Biochemist: The target is the tail terminator from Thauera, possibly just one domain of it: MAAEPIDFMALEPLLLDRLRAALPAHVHVLAARDLAGLTEGTQLTPAVHVLYRDYRPGRAPASGWEELDQLWLTVIAVRNVSTLSTNEAVRADAGPLMGAVIGALGGWRPDLRGYKPLSLDGAPAAGYRAGFGYFPLGWRAPMRVRAACTGEP

The starting design is a 74-residue minibinder: DEEEEVIKELKELLEKVGDKLAGPVIIALMAFGDYDEDGHHHHKKHKKHFDPHRLKMLKELVKAIKKAYKKLKQ

The two are predicted to dock like this:
Amino acid sequence: MAAEPIDFMALEPLLLDRLRAALPAHVHVLAARDLAGLTEGTQLTPAVHVLYRDYRPGRAPASGWEELDQLWLTVIAVRNVSTLSTNEAVRADAGPLMGAVIGALGGWRPDLRGYKPLSLDGAPAAGYRAGFGYFPLGWRAPMRVRAACTGEP
Amino acid sequence: DEEEEVIKELKELLEKVGDKLAGPVIIALMAFGDYDEDGHHHHKKHKKHFDPHRLKMLKELVKAIKKAYKKLKQ
Repeated sequence: MAAEPIDFMALEPLLLDRLRAALPAHVHVLAARDLAGLTEGTQLTPAVHVLYRDYRPGRAPASGWEELDQLWLTVIAVRNVSTLSTNEAVRADAGPLMGAVIGALGGWRPDLRGYKPLSLDGAPAAGYRAGFGYFPLGWRAPMRVRAACTGEP
Repeated sequence: DEEEEVIKELKELLEKVGDKLAGPVIIALMAFGDYDEDGHHHHKKHKKHFDPHRLKMLKELVKAIKKAYKKLKQ
């Protein structure tokens, strides 16, 4: 099977599938495109939003391979609907889901050529608004591609 | 640059939108904006690269949020 150019976004569906398989069925796993649906009036919770952020160019290894880190974000959104919510109540509701997401993705090797296991990376601080909490987890997805430049002196 | 302009629009939207739209704006800012990452994250070298995937996603999200905001004002 010939090596095709890497689809830079090919990881997205695998992330969604992995999280949907690993998390309880009532947890909504949403791609960035699904945020448009939320802006029309429904904030789904509990939810995990999967978004591509950026990439970080790596140092070229010898032998014509480039390494880069794709940077992805999973944002956990929760709301405590049983009583009036506080930021601390919302934070307590998020903890188990954050653990489940970390368990699903940390060390997980996507079934894609050139990808190495994911590892937890940096993320922004949690956000709180109107009884909702947003808890981002950042993910480093290292990948290797063939370099066009071989680094001749 | 184009990305900086779109992120600026998103930040301005956060100040204008109600609770119903704040979630999508916050999530977008966490992924694409400077949700307080800039000062501590700029340790890396100054590599100039264009990321069309990031820009496309950002523009699509901002467009959708702006459309929803206009409908709420009606």

Where does it sit?

Structural biologist: Its second helix lies against target strand residues including L51, V75 and Y134. Its third helix and loops reach the target's L35, T39, Y52 to Y55, and R129. All structures and outcomes here are computed, with binding judged from how each modelled interface scores rather than by measurement. Each step is compared with the baseline, the best design up to that point.

Biochemist: What does I27L/D51E do?

Structural biologist: Predicted affinity decreases, so the start remains the baseline. In helix 2, leucine keeps most of isoleucine's contacts but loses target L51. The longer glutamate at loop position 51 gives up a hydrogen bond to target Y52 and packing against Y55. Either loss could be responsible.

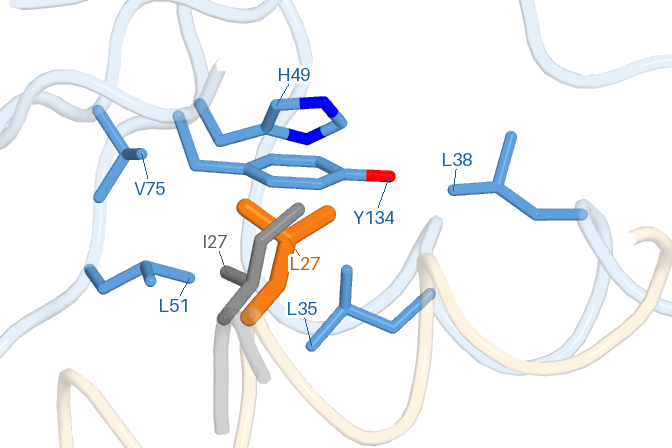
I27L near target L35, H49, L51, V75 and Y134, with the old side chain gray, the new one orange and target residues blue. Here and below, any dashes link polar atoms that lie close in one sampled model; the description keeps to bonds found in a majority of the models.

Biochemist: And E60N, in helix 3?

Structural biologist: Predicted affinity is essentially unchanged, and the baseline stays. Neither side chain touches the target steadily, which probably explains why removing the charge matters so little.

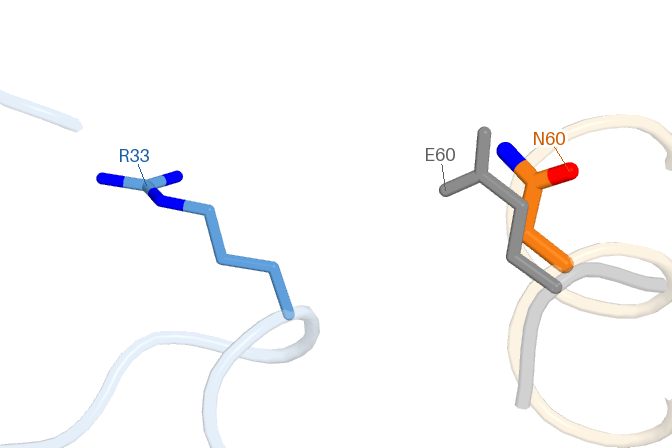
E60N, shown with target R33.

Biochemist: What about the loop swaps G18D/K47R?

Structural biologist: Predicted affinity increases, and this becomes the baseline. R47 forms a salt bridge with target D54, where lysine had no stable partner. G18 grazed target R129; D18 makes no lasting contact, but its neighbor D19 now packs against that arginine. This step alone cannot apportion the credit.

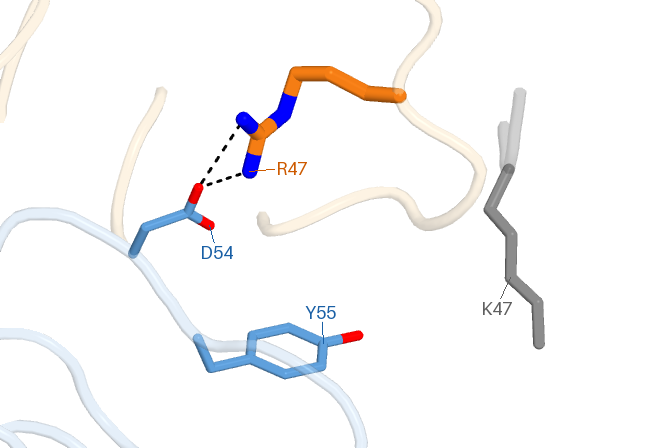
K47R near target D54 and Y55, with the old binder laid onto the new pose.

Biochemist: How does K20I/G23N fare?

Structural biologist: It is far inferior by the score and is dropped. No reliable pose emerges, so new contacts cannot be read. In the baseline, loop residue K20 lies near the like-charged target R79, and G23 in helix 2 skims target Q43 and Y134. Asparagine might crowd that spot, but either swap could be the cause.

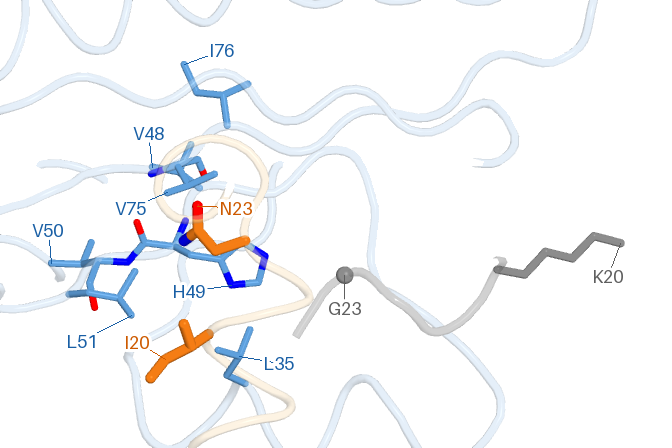
G23N/K20I laid onto the earlier design's pose, with target residues including L35, H49, L51 and V75.

Biochemist: What happens with G23A/H49Y?

Structural biologist: Predicted affinity is lower, so neither carries forward. Alanine packs against target Q43 and Y134, where glycine only brushed them. At binder loop position 49, tyrosine touches target Y55 and P57 but lacks histidine's hydrogen bond to the Y55 backbone. The lost bond may matter, or even a methyl group at 23 may be a squeeze.

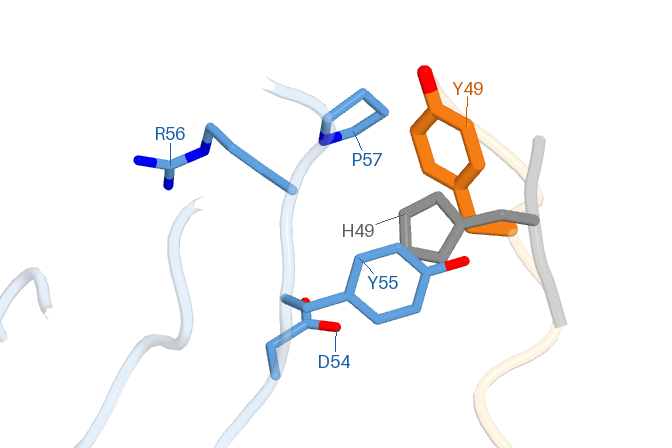
H49Y beside target D54, Y55, R56 and P57.

Biochemist: And R47K, back to lysine?

Structural biologist: Predicted affinity holds about level, and the baseline keeps R47. Position 47 loses its salt bridge to target D54, while binder R54 picks one up. So the bridge from 47 looks dispensable. G18D may have supplied the earlier gain, though its contacts don't show how.

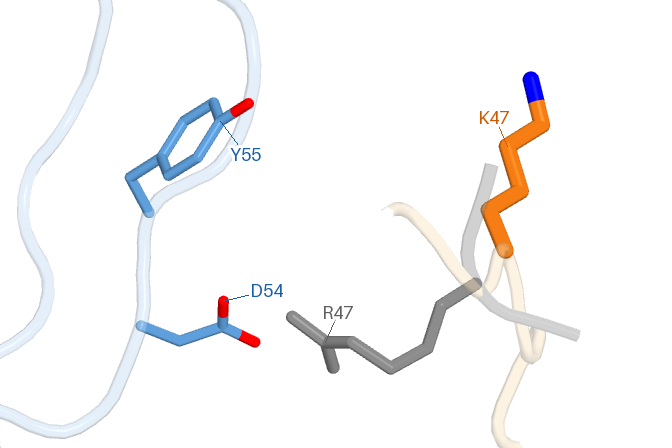
R47K, shown with target D54 and Y55.

Biochemist: What comes of I27W?

Structural biologist: Predicted affinity is higher, making this the new baseline. Tryptophan retains target H49, V75 and Y134 while letting go of L35 and L51. Nearby, binder L21 gains packing on target L38 and T42, and binder A22 gains a backbone hydrogen bond to target Q43. My inference is that the broad ring suits this largely hydrophobic, aromatic patch and settles the preceding loop against the target.

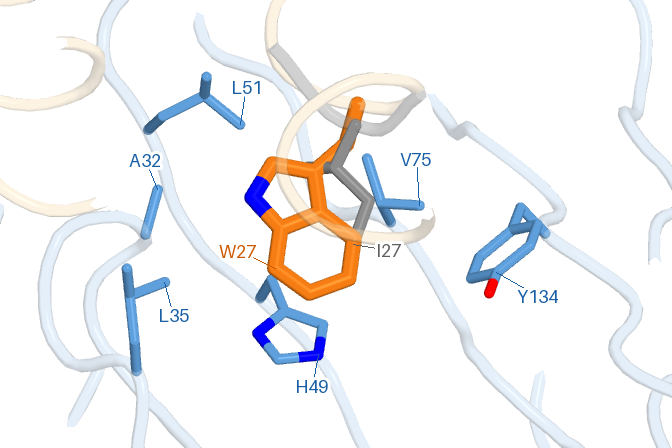
I27W among target A32, L35, H49, L51, V75 and Y134.

Biochemist: Next, H49Y/V62A?

Structural biologist: The score is about even, so the baseline stands. Binder Y49 keeps target P57 but loses Y55, and position 62 in helix 3 has no steady contact either way. Tyrosine's being tolerated here casts suspicion on G23A in the earlier pair, although the baseline has changed since.

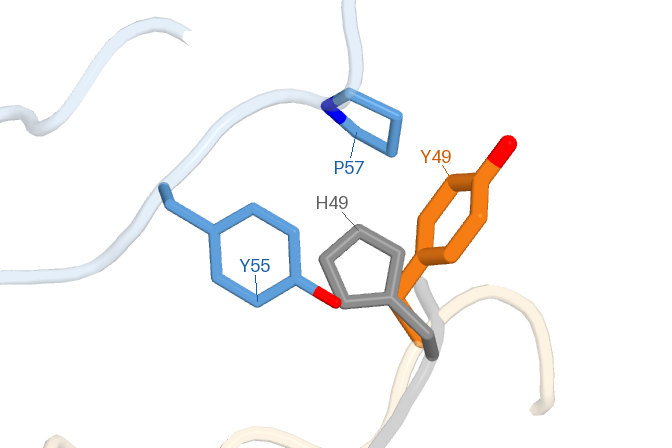
H49Y next to target Y55 and P57.

Biochemist: What about P24L/M30F, both in helix 2?

Structural biologist: Predicted affinity decreases sharply, and the pair is discarded. Proline packed on target L35 and L38, whereas leucine meets Q43. Methionine lay against target P124, A126, Y134 and P136, while phenylalanine only grazes R53 and P124. Both hydrophobic contacts deteriorate, so neither swap can be singled out.

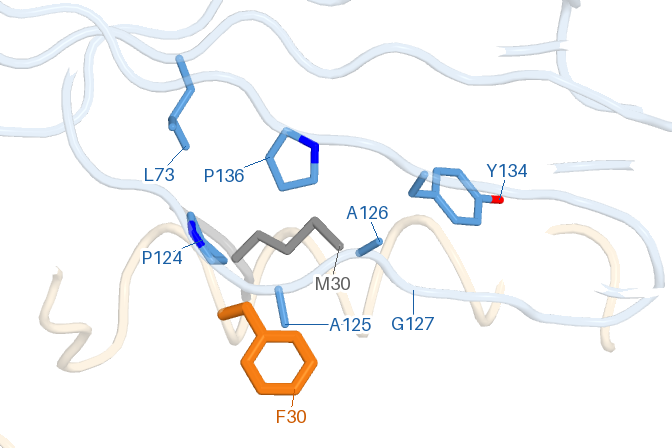
M30F, with target residues including P124, A126, Y134 and P136.

Biochemist: And K20N/R54E?

Structural biologist: Predicted affinity is much lower, with no trustworthy pose, and the baseline is unchanged. Binder R54, in helix 3, had a salt bridge to target D54 and a hydrogen bond to the R53 backbone. Glutamate would plausibly be repelled by that aspartate. Removing K20's charge near target R79 sounds helpful, but its effect cannot be separated.

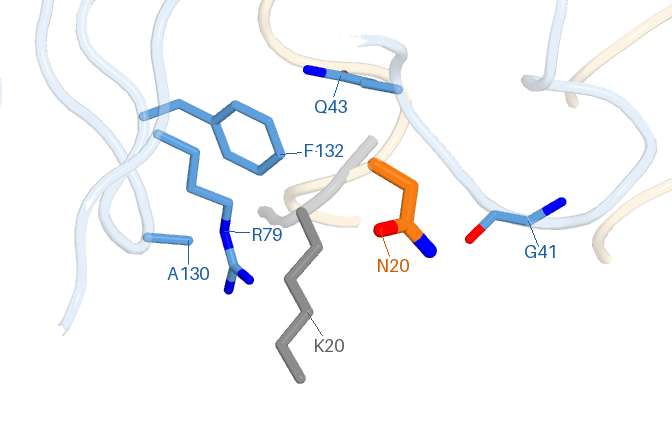
K20N laid onto the earlier design's pose, near target Q43, R79, A130 and F132.

Biochemist: How does P24G/K48M come out?

Structural biologist: Far inferior by the score, so it is set aside. Glycine trades proline's packing on target L35 and L38 for glancing contact with L38 and Q43, and binder D19 loses its salt bridge to target R129. Loop position 48 has no steady partner before or after, making P24G the likelier cause.

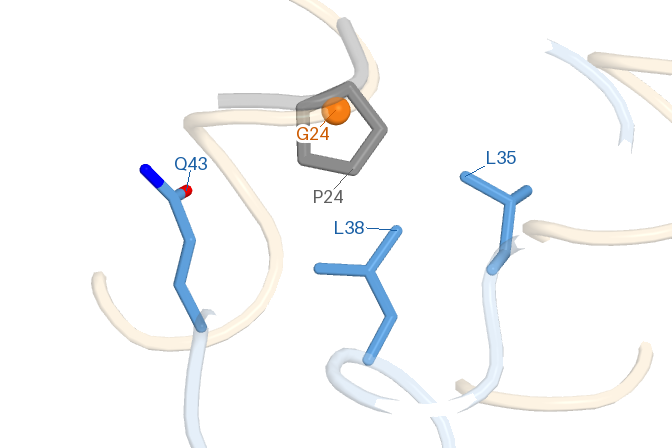
P24G, shown with target L35, L38 and Q43.

Biochemist: What does P24L do alone?

Structural biologist: Predicted affinity is far lower, and proline stays. Leucine again contacts target Q43 instead of L35 and L38, and binder L21 comes off target L38 and G41. Hydrophobicity alone seems insufficient: proline's compact, rigid ring probably both fits the leucines and shapes the start of helix 2. This swap could also account for the P24L/M30F drop.

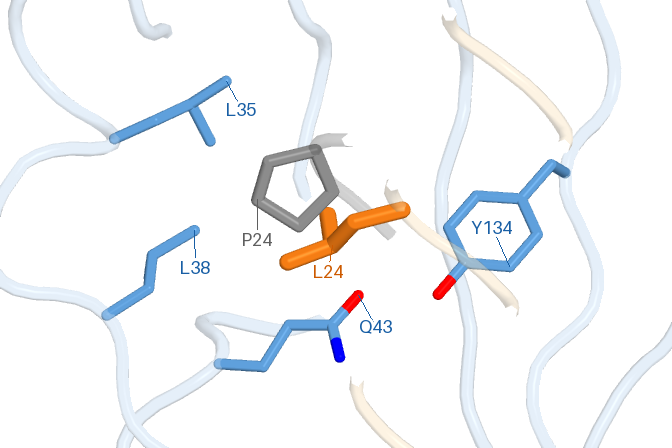
P24L near target L35, L38, Q43 and Y134.

Biochemist: And K20L/A68F?

Structural biologist: Predicted affinity decreases steeply, no dependable pose is found, and the baseline holds. A68 in helix 3 packed on target L38, where phenylalanine may be too bulky. Every variant replacing binder K20 has lost its pose, but each carried another swap, and lysine's closeness to target R79 doesn't explain the pattern.

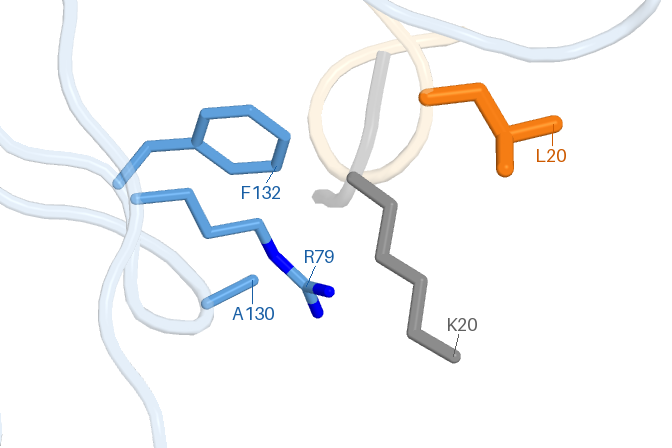
K20L laid onto the earlier design's pose, with target R79, A130 and F132.

Biochemist: What about L14T, in helix 1?

Structural biologist: It is much inferior by the score, so leucine remains. L14 packed against target R129, and threonine makes no steady contact. Binder D19 also stops packing on that arginine. Arginine has a greasy stalk beneath its charged tip, and leucine probably supports it in a way that a short polar side chain cannot.

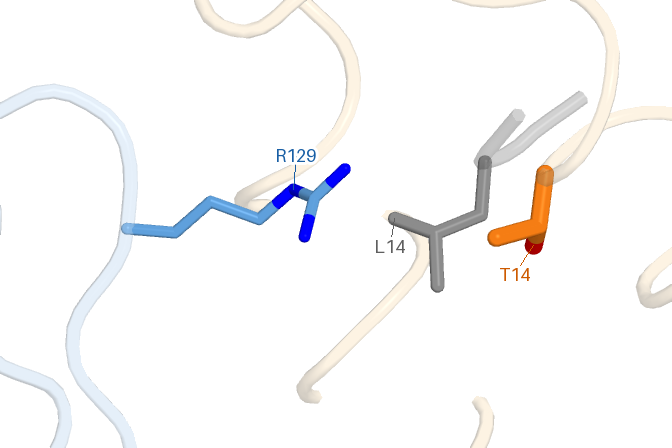
L14T, shown with target R129.

Biochemist: What results from W27I/M30F?

Structural biologist: Predicted affinity is much lower, and neither is kept. Isoleucine regains target L35 and L51, but binder L21 leaves target G41 and T42, and binder A22 loses its hydrogen bond to target Q43. F30 does pack this time, on target V75, P124, Y134 and P136, though not A126. Undoing the tryptophan presumably costs something, leaving phenylalanine's share uncertain.

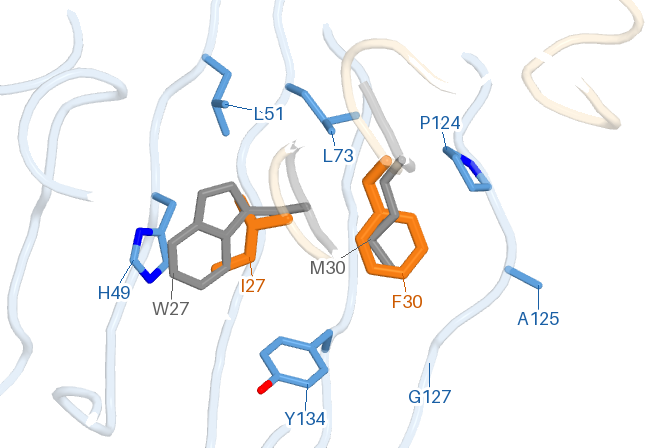
M30F/W27I, with target residues including H49, L51, P124 and Y134.

Biochemist: And L14K/R54Q?

Structural biologist: Predicted affinity decreases greatly, leaving the baseline in place. K14 makes a backbone hydrogen bond with target R129 in place of leucine's packing, and brings a like charge toward it. Q54 keeps the hydrogen bond to target R53's backbone and packs on Y52, but cannot form the salt bridge to D54. Both changes could contribute.

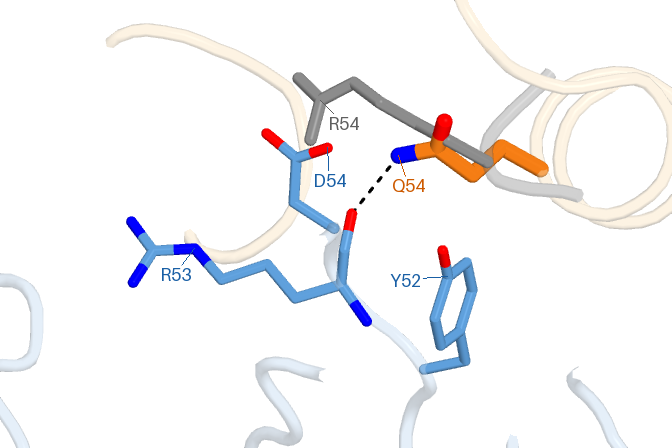
R54Q beside target Y52, R53 and D54.

Biochemist: How about M30S/F32Y?

Structural biologist: Predicted affinity is far lower, and the pair is not adopted. The pose shifts, and small, polar serine holds none of methionine's contacts. F32, also in helix 2, packed on target L51 and R53, whereas tyrosine just brushes R53. Lost hydrophobic packing is a plausible cause, but the two swaps aren't separated.

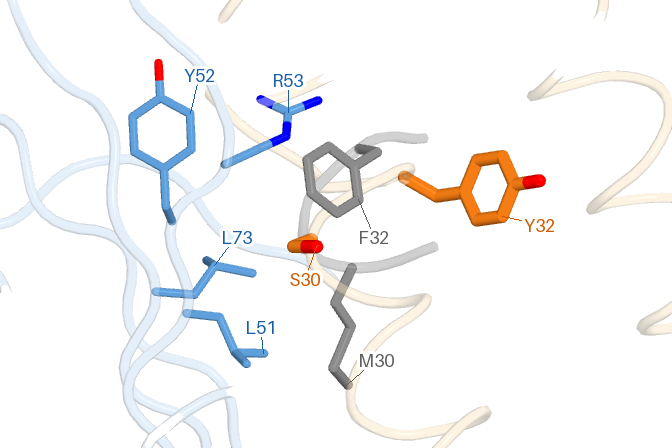
M30S/F32Y near target L51, Y52, R53 and L73, with the old binder laid onto the new pose.

Biochemist: Which design comes out best overall?

Structural biologist: The one carrying G18D/I27W/K47R, with a confidently modelled interface and much higher predicted affinity than the start: DEEEEVIKELKELLEKVDDKLAGPVIWALMAFGDYDEDGHHHHKKHRKHFDPHRLKMLKELVKAIKKAYKKLKQ

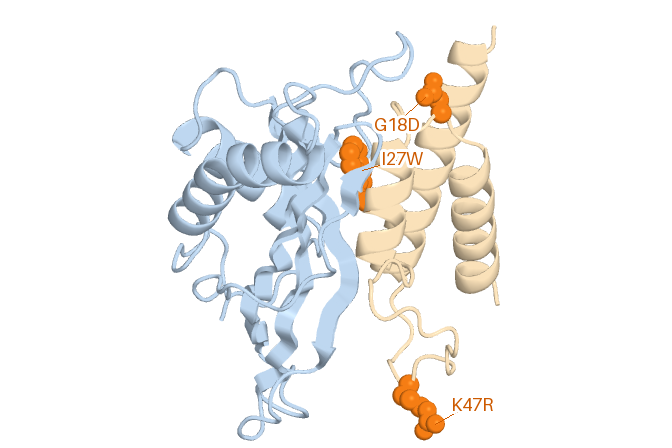
The whole final complex, with the target pale blue, the binder pale orange and side chains that differ from the start as orange spheres.

Biochemist: So what does this target want from a binder?

Structural biologist: The predictions favor a closely fitted hydrophobic face on helix 2. Single swaps support tryptophan at 27, against target H49, V75 and Y134, and proline at 24, against target L35 and L38. They also support leucine at 14, against target R129, which binder D19 holds by a salt bridge.

With less certainty, they favor flexible methionine at 30 between target P124, Y134 and P136, phenylalanine at 32 against target L51, and small residues at 23 and 68. Binder D51 suits hydrogen bonding to target Y52, and arginine at 54 complements target D54. Binder D18 and K20 are worth keeping, though contacts explain neither, while positions 47, 49, 60 and 62 appear more forgiving.

The predictions argue against replacing the proline, putting polar residues at 14 or 30, adding bulk at 23 or 68, and removing the positive charge at 54, although several of those warnings rest on paired swaps.